Tuning a nanobody against a clostridial diphosphokinase

The starting design was a 113-residue nanobody with no well-defined position on its target, 2-amino-4-hydroxy-6-hydroxymethyldihydropteridine diphosphokinase from Clostridia. All structures and changes in binding described here were computed, and none was checked by experiment.

Target: MSKSYLGLGTNIGDRIRYINEALKILNSNPNINITKKSKLYETKAWGYKEQADFLNMCIEIETSLNPYELLNACQGVEKDLNRERKIRWGPRTIDVDILFFNDIILQEENLEIPHPRIKERAFVLIPLIDLNDKLKIDNISINEYLKSLTTEEREEVKEFIGNEKSI

Starting nanobody: QVQLQESGGGLVQPGGSLRLSCAASGTLASIKIVGWYRQAPGKERELVASIYSNGNTLYAESVEGRFTISRDNVKNTLYLQMNSLKPEDTAMYYCRDLSGSSWGQGTQVTVSS

Structure prediction before any mutation:
Amino acid sequence: MSKSYLGLGTNIGDRIRYINEALKILNSNPNINITKKSKLYETKAWGYKEQADFLNMCIEIETSLNPYELLNACQGVEKDLNRERKIRWGPRTIDVDILFFNDIILQEENLEIPHPRIKERAFVLIPLIDLNDKLKIDNISINEYLKSLTTEEREEVKEFIGNEKSI
Amino acid sequence: QVQLQESGGGLVQPGGSLRLSCAASGTLASIKIVGWYRQAPGKERELVASIYSNGNTLYAESVEGRFTISRDNVKNTLYLQMNSLKPEDTAMYYCRDLSGSSWGQGTQVTVSS
């Protein structure tokens, strides 16, 4: 069994429902066991002000899948939930990203682990710290990467206090 | 898509200094985190130093106090000033968008008497 960390994000439609559906699909896979869930966080949408704010969380899983099989599973969730096309513009319904897979470093054209954008994204770093504040990228802790962001970037990520009974 | 090209490597004696340069083909300021990695023979690549667009820097513990990363957004050039060089600093050095997926050719630094 391998340990992996996944990032989930959505900014369209019923955001809580999409996150819950993604978790259900992942947990229905007999080779995936969700072991920890972060809090939900909300971040203001970039670009157009009429877009909904992003909801993000991270999960810790145990899996018998290898990294590429896990990628396929994550892409499968995205396909299942993004099937309804939105008009011409706007982000996808949900993103499911592999952030870590054990302690491996993988740098392939279609899969990079640790995910290359963790270091610059407070909305990933903050929920990851909920799960495991000992995680490191390039032997530097994720806490250090978070501190290196601006105060504004850190403060834009706010804990989502909604109806949490379903998460 | 900003391409980055390393230069400035060479042979230097222990205790010496070198300055590596990384020329950007586009706008360096558009890269949120840019930095230097190194790889010694038979070892894994490791992050040496990085600089955020906000000016904040991160250094590997092994080089802190000896190396200085800087960027010149007007010249579109990233620098690594390496002082008090040790044999352990011998490696191929790469500059890179820390969120990017590709690696360049790098520039060799050899610290040897």
């Amino acid at each position: 069994m391998s340990k992996s960390y996944l990032g989930l994000g959505t900014n369209i439609g019923d955001r809580i429902r999409y996150i819950n559906e993604a978790l259900k699909i992942l947990n229905s896979n007999p080779n995936i066991n969700i072991t920890k869930k972060s809090k939900l966080y909300e971040t203001k949408a970039w670009g157009y002000k009429e877009q909904a704010d992003f909801l993000n969380m991270c999960i810790e899983i145990e899996t018998s899948l290898n990294p590429y099989e896990l990628l396929n599973a994550c892409q499968g969730v995205e396909k299942d939930l993004n099937r309804e096309r939105k008009i011409r513009w706007g982000p996808r319904t949900i993103d499911v990203d592999i952030l870590f897979f054990n302690d491996i470093i993988l740098q392939e054209e279609n899969l990079e682990i640790p995910h290359p954008r963790i270091k610059e994204r407070a909305f990933v770093l903050i929920p990851l710290i909920d799960l495991n504040d000992k995680l490191k990228i390039d032997n530097i802790s994720i806490n250090e990467y978070l501190k290196s962001l601006t105060t504004e970037e850190r403060e834009e990520v706010k804990e989502f206090i909604g109806n949490e009974k379903s998460i | 898509q900003v391409q980055l090209q390393e230069s400035g490597g060479g042979l230097v004696q222990p205790g010496g200094s070198l300055r590596l340069s990384c020329a950007a083909s586009g706008t360096l300021a558009s890269i949120k985190i840019v930095g230097w990695y190194r790889q010694a023979p038979g070892k894994e690549r490791e992050l040496v130093a990085s600089i955020y667009s906000n000016g904040n820097t991160l250094y590997a513990e092994s080089v802190e106090g000896r190396f200085t990363i800087s960027r010149d957004n007007v010249k579109n050039t990233l620098y690594l000033q390496m002082n008090s060089l040790k044999p352990e600093d011998t490696a191929m050095y790469y500059c890179r968008d820390l969120s990017g997926s590709s690696w360049g050719q790098g520039t060799q630094v050899t610290v040897s008497s």

Numbering runs sequentially along each chain, without an antibody scheme. Each mutant was made from, and compared with, the best nanobody so far, called the incumbent.

The first mutant, N54L in CDR2 with S99W in CDR3, was expected to hurt binding. Two polar side chains became larger and greasier, but neither design could be placed reliably, so no contacts explain the result.

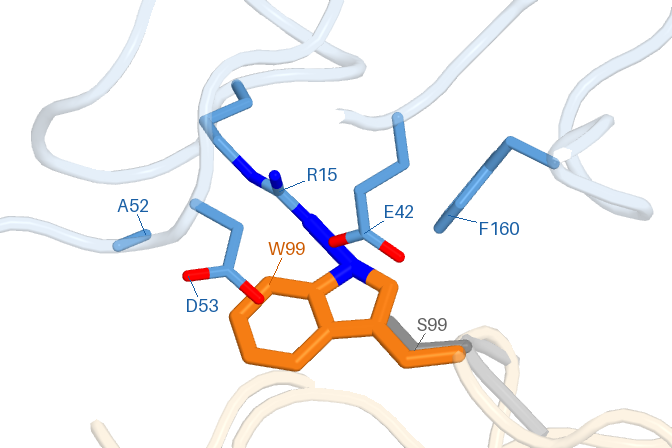
S99W near target R15, E42 and F160, with the old binder laid onto the new pose (old side chain gray, new orange, target residues blue). Dashes in these pictures mark polar contacts in a single prediction; a bond that most other predictions lack is treated as absent in the text.

K32Q in CDR1, with L98F and G100S in CDR3, was also predicted to hurt. Removing a charge and adding an aromatic ring left the placement uncertain, and the starting design stayed.

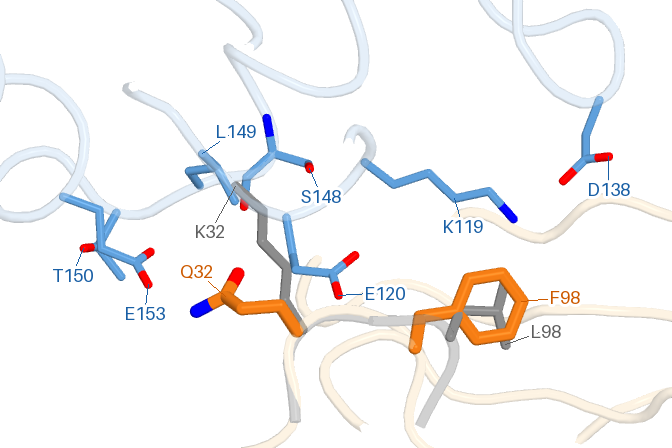
K32Q and L98F near target K119, E120 and E153, with the old binder laid onto the new pose.

Pairing I33Y in CDR1 with Y52F in CDR2 was expected to hurt as well. Again there was no dependable interface to interpret.

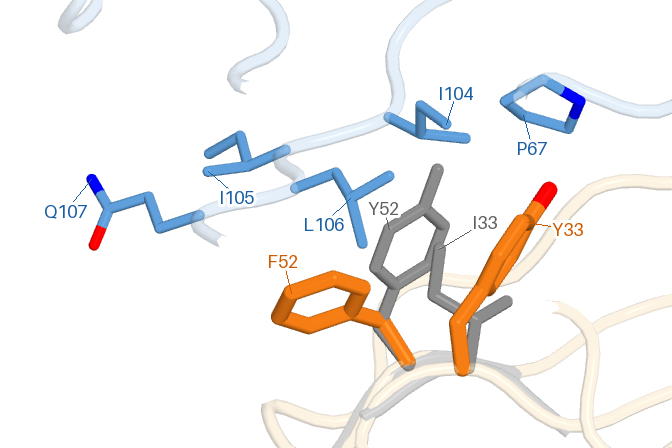
I33Y and Y52F near target I104, I105 and L106, with the old binder laid onto the new pose.

Y52F with L98A and S101R was expected to help greatly, and this mutant became the incumbent. The nanobody now had a defined pose. F52 lay against target S148 and L149, a reasonable setting for a nonpolar ring. In CDR3, A98 made a backbone hydrogen bond with target K119, while R101 rested on target E109 and hydrogen-bonded to the backbone of E108 and E109. The three edits share the credit, since none was tested alone.

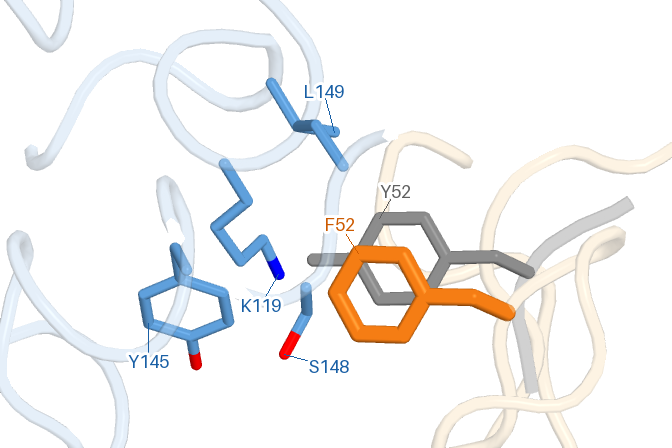
Y52F beside target K119, Y145, S148 and L149.

K32Y with L58D was predicted to hurt badly, and the defined pose was lost. K32 had touched target E120 and formed a salt bridge with E153, which tyrosine cannot make. In CDR2, L58 had leaned on target I140 and Y145, a hydrophobic patch probably ill suited to aspartate.

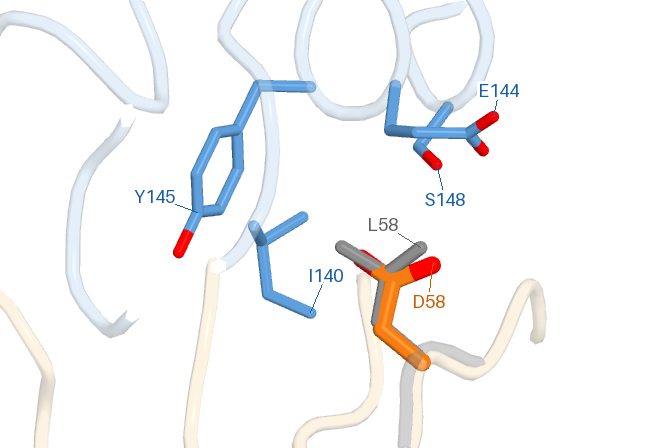
L58D overlaid on the earlier pose, near target I140, E144 and Y145.

The CDR2 edits F52T and N56Q were expected to do considerable harm, leaving no reliable placement. F52 had covered target S148 and L149, while N56 had hydrogen-bonded to the S148 backbone. Threonine may have been too small to replace the ring, or glutamine too long to keep that bond.

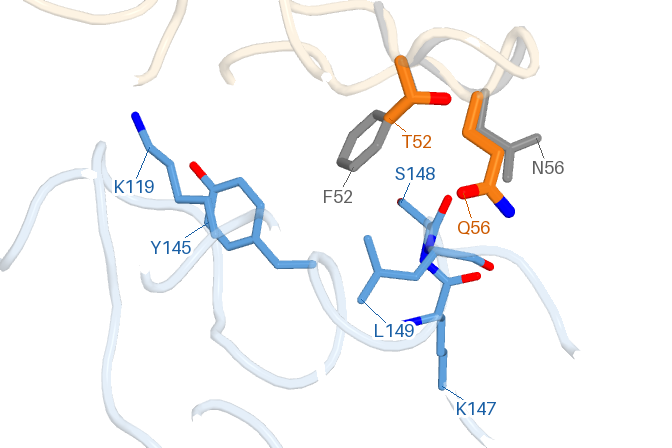
F52T and N56Q overlaid on the earlier pose, near target Y145, S148 and L149.

S53D and T57A, also in CDR2, were expected to help, and both were carried forward. Neither position touched the target consistently before or after, so the contacts do not explain the gain.

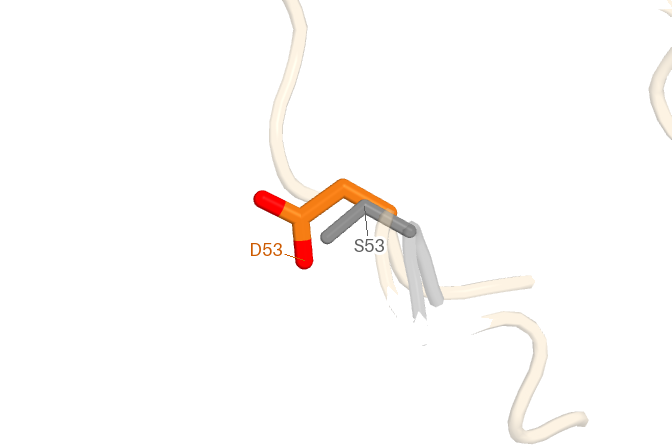
S53D, with no target residue close enough to draw.

Combining I33K, N56L and A98D was predicted to hurt severely, and the pose became uncertain. I33 had sat against target K119 and E120, so its replacement may have put two positive charges too close. Leucine also lacks the amide N56 could offer the backbone of target S148, and A98D added a charge at a position that had made a backbone hydrogen bond with K119.

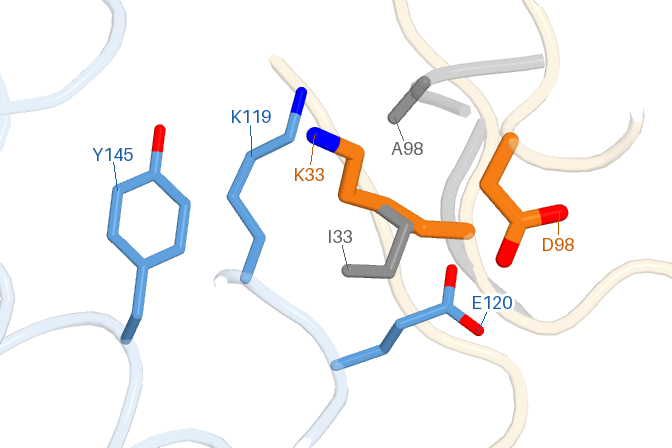
I33K and A98D overlaid on the earlier pose, near target K119, E120 and Y145.

In CDR3, S99A with R101I was expected to help, and the pair joined the incumbent. S99 had hydrogen-bonded to target E120 and the P116 backbone, whereas A99 rested against target R117. R101, which by then had a salt bridge with target E112 and a hydrogen bond to the E109 backbone, gave way to an isoleucine that only grazed both. The lost polar contacts may have been worth little, because forming them means giving up interactions with water.

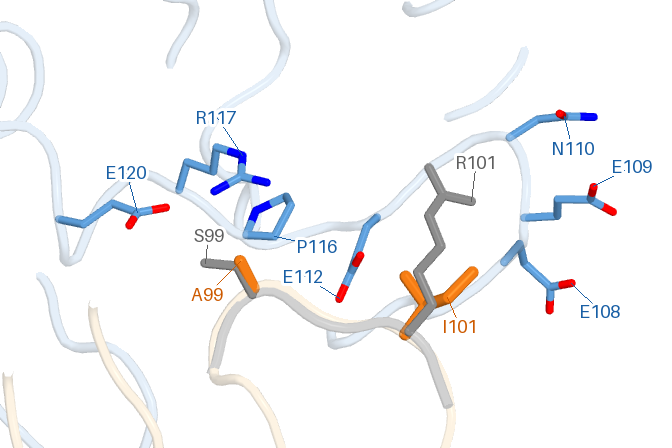
S99A and R101I among target E109, E112, P116, R117 and E120.

The mutant carrying K32N, I33R and A99E was expected to hurt a great deal and had no trustworthy pose. It removed the lysine paired with target E153, put a positive charge beside target K119, and replaced the small alanine against target R117. Glutamate might look like a natural partner for that arginine, but it did not rescue this combination.

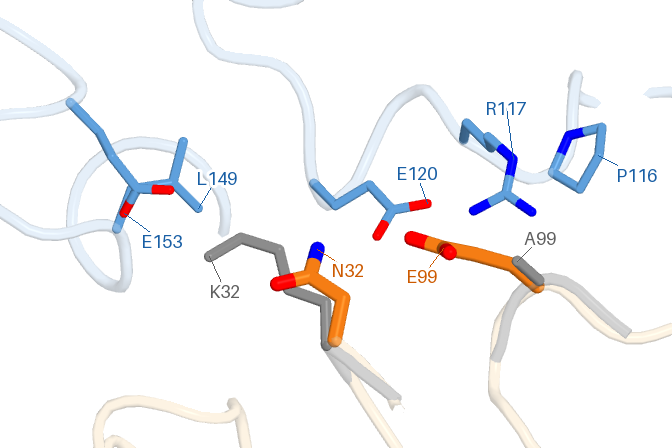
K32N and A99E overlaid on the earlier pose, near target R117, E120 and E153.

I33T with N54T was predicted to hurt heavily, again without a settled placement. Threonine offered less nonpolar surface than I33 had presented to target K119 and E120. N54 had hydrogen-bonded to the backbone of target S148 and touched T150, an arrangement that a shorter, branched side chain may not reproduce.

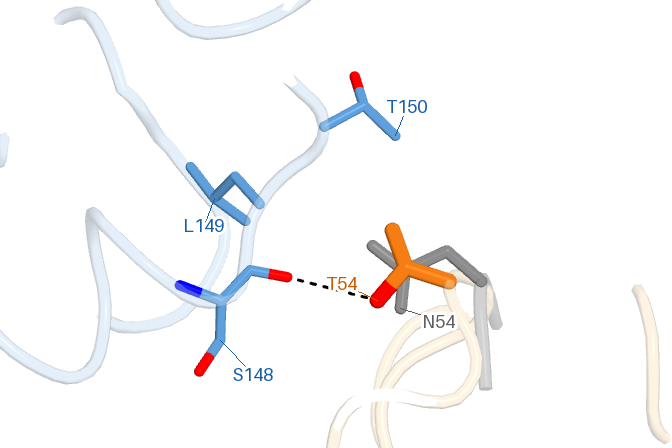
N54T beside target S148, L149 and T150.

Together, I33Y, N56H and I101L were expected to hurt, although the pose remained defined. Y33 kept contact with target K119 but traded E120 for Y145. H56 touched target S148 without the backbone hydrogen bond N56 had made, and L101 merely brushed target E109. The nanobody's Y37 gained a hydrogen bond to K119, apparently too little to compensate.

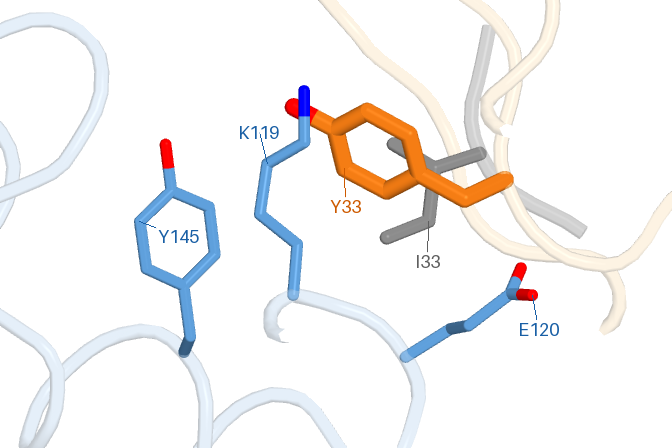
I33Y beside target K119, E120 and Y145.

K32H with N54H was expected to hurt sharply, even though much of the contact survived. H54 still hydrogen-bonded to the backbone of target S148 and lay against L149 and T150. H32 gained a hydrogen bond to target E120, but the salt bridge with E153 was gone. Histidine is shorter than lysine and mostly neutral, making that loss a plausible cause, though the edits were not separated.

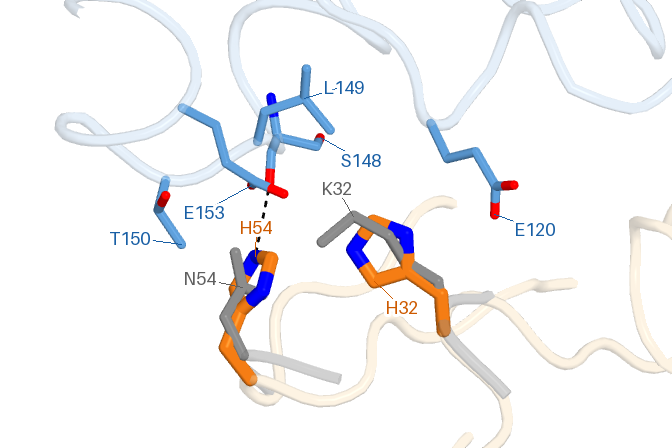
K32H and N54H among target E120, S148, T150 and E153.

For N56L, R96Y and I101M, the prediction was serious harm, with no clear pose. In CDR3, R96 had formed a salt bridge with target E112, and tyrosine removed the necessary charge. Leucine again took away the amide near the backbone of target S148, while I101 had little contact to lose.

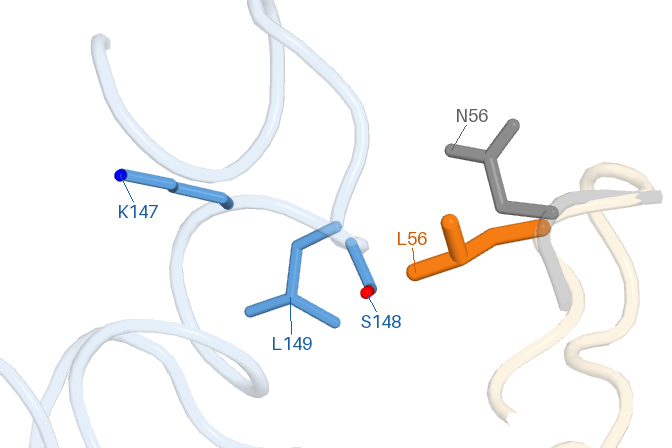
N56L overlaid on the earlier pose, near target K147, S148 and L149.

K32D, L58P and R96K were expected to hurt greatly, and the mutant could not be placed with confidence. Aspartate would probably repel target E120 and E153, and proline could distort the backbone where L58 had met target I140 and Y145. R96K preserved the charge that had faced target E112, but its own effect was impossible to judge.

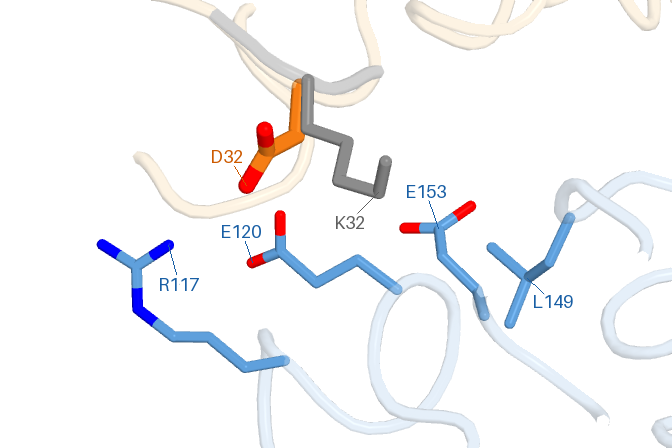
K32D overlaid on the earlier pose, near target R117, E120 and E153.

K32L with A98M was predicted to hurt badly, leaving the placement unresolved. Leucine could not replace the salt bridge with target E153. A98 by then only skimmed target P116 and K119, and whether methionine had room there remained unclear.

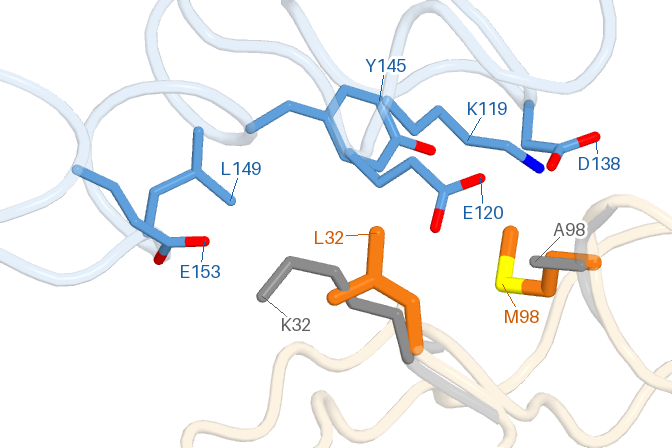
K32L and A98M overlaid on the earlier pose, near target K119, E120 and E153.

The best design overall was the incumbent carrying Y52F, S53D, T57A, L98A, S99A and R101I. It was predicted to bind far better than the start, through a confidently modelled interface.

Final nanobody: QVQLQESGGGLVQPGGSLRLSCAASGTLASIKIVGWYRQAPGKERELVASIFDNGNALYAESVEGRFTISRDNVKNTLYLQMNSLKPEDTAMYYCRDAAGISWGQGTQVTVSS

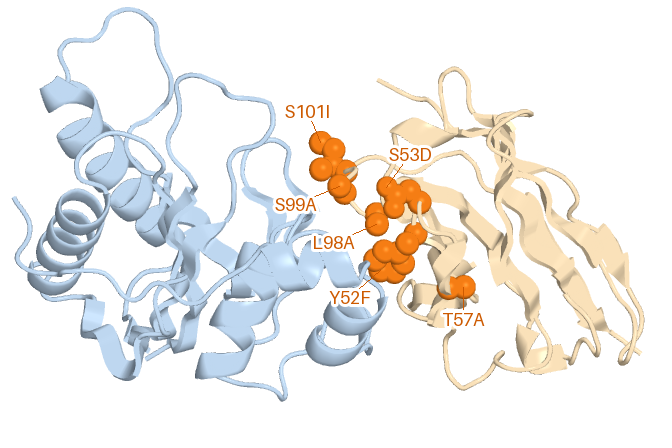
The whole final complex, with the target pale blue, the binder pale orange and side chains that differ from the start as orange spheres.

Against this target, the predictions favored positive side chains at binder positions 32 and 96, paired with target E153 and E112. They favored nonpolar packing from I33 on target K119 and E120, F52 on S148 and L149, L58 on I140 and Y145, and a small A99 on R117. The binder's N54 and N56 supplied hydrogen bonds to the backbone of S148, in a target helix. From the framework, L47 touched target D138 and W103 hydrogen-bonded to target Q107.

The predictions argued against removing the charge at binder position 32, putting polar or charged residues at 33 or 58, shrinking 52, enlarging 98, or replacing the asparagines at 54 and 56. Every mutant combined edits, so these preferences are inferences from recurring patterns and modelled contacts.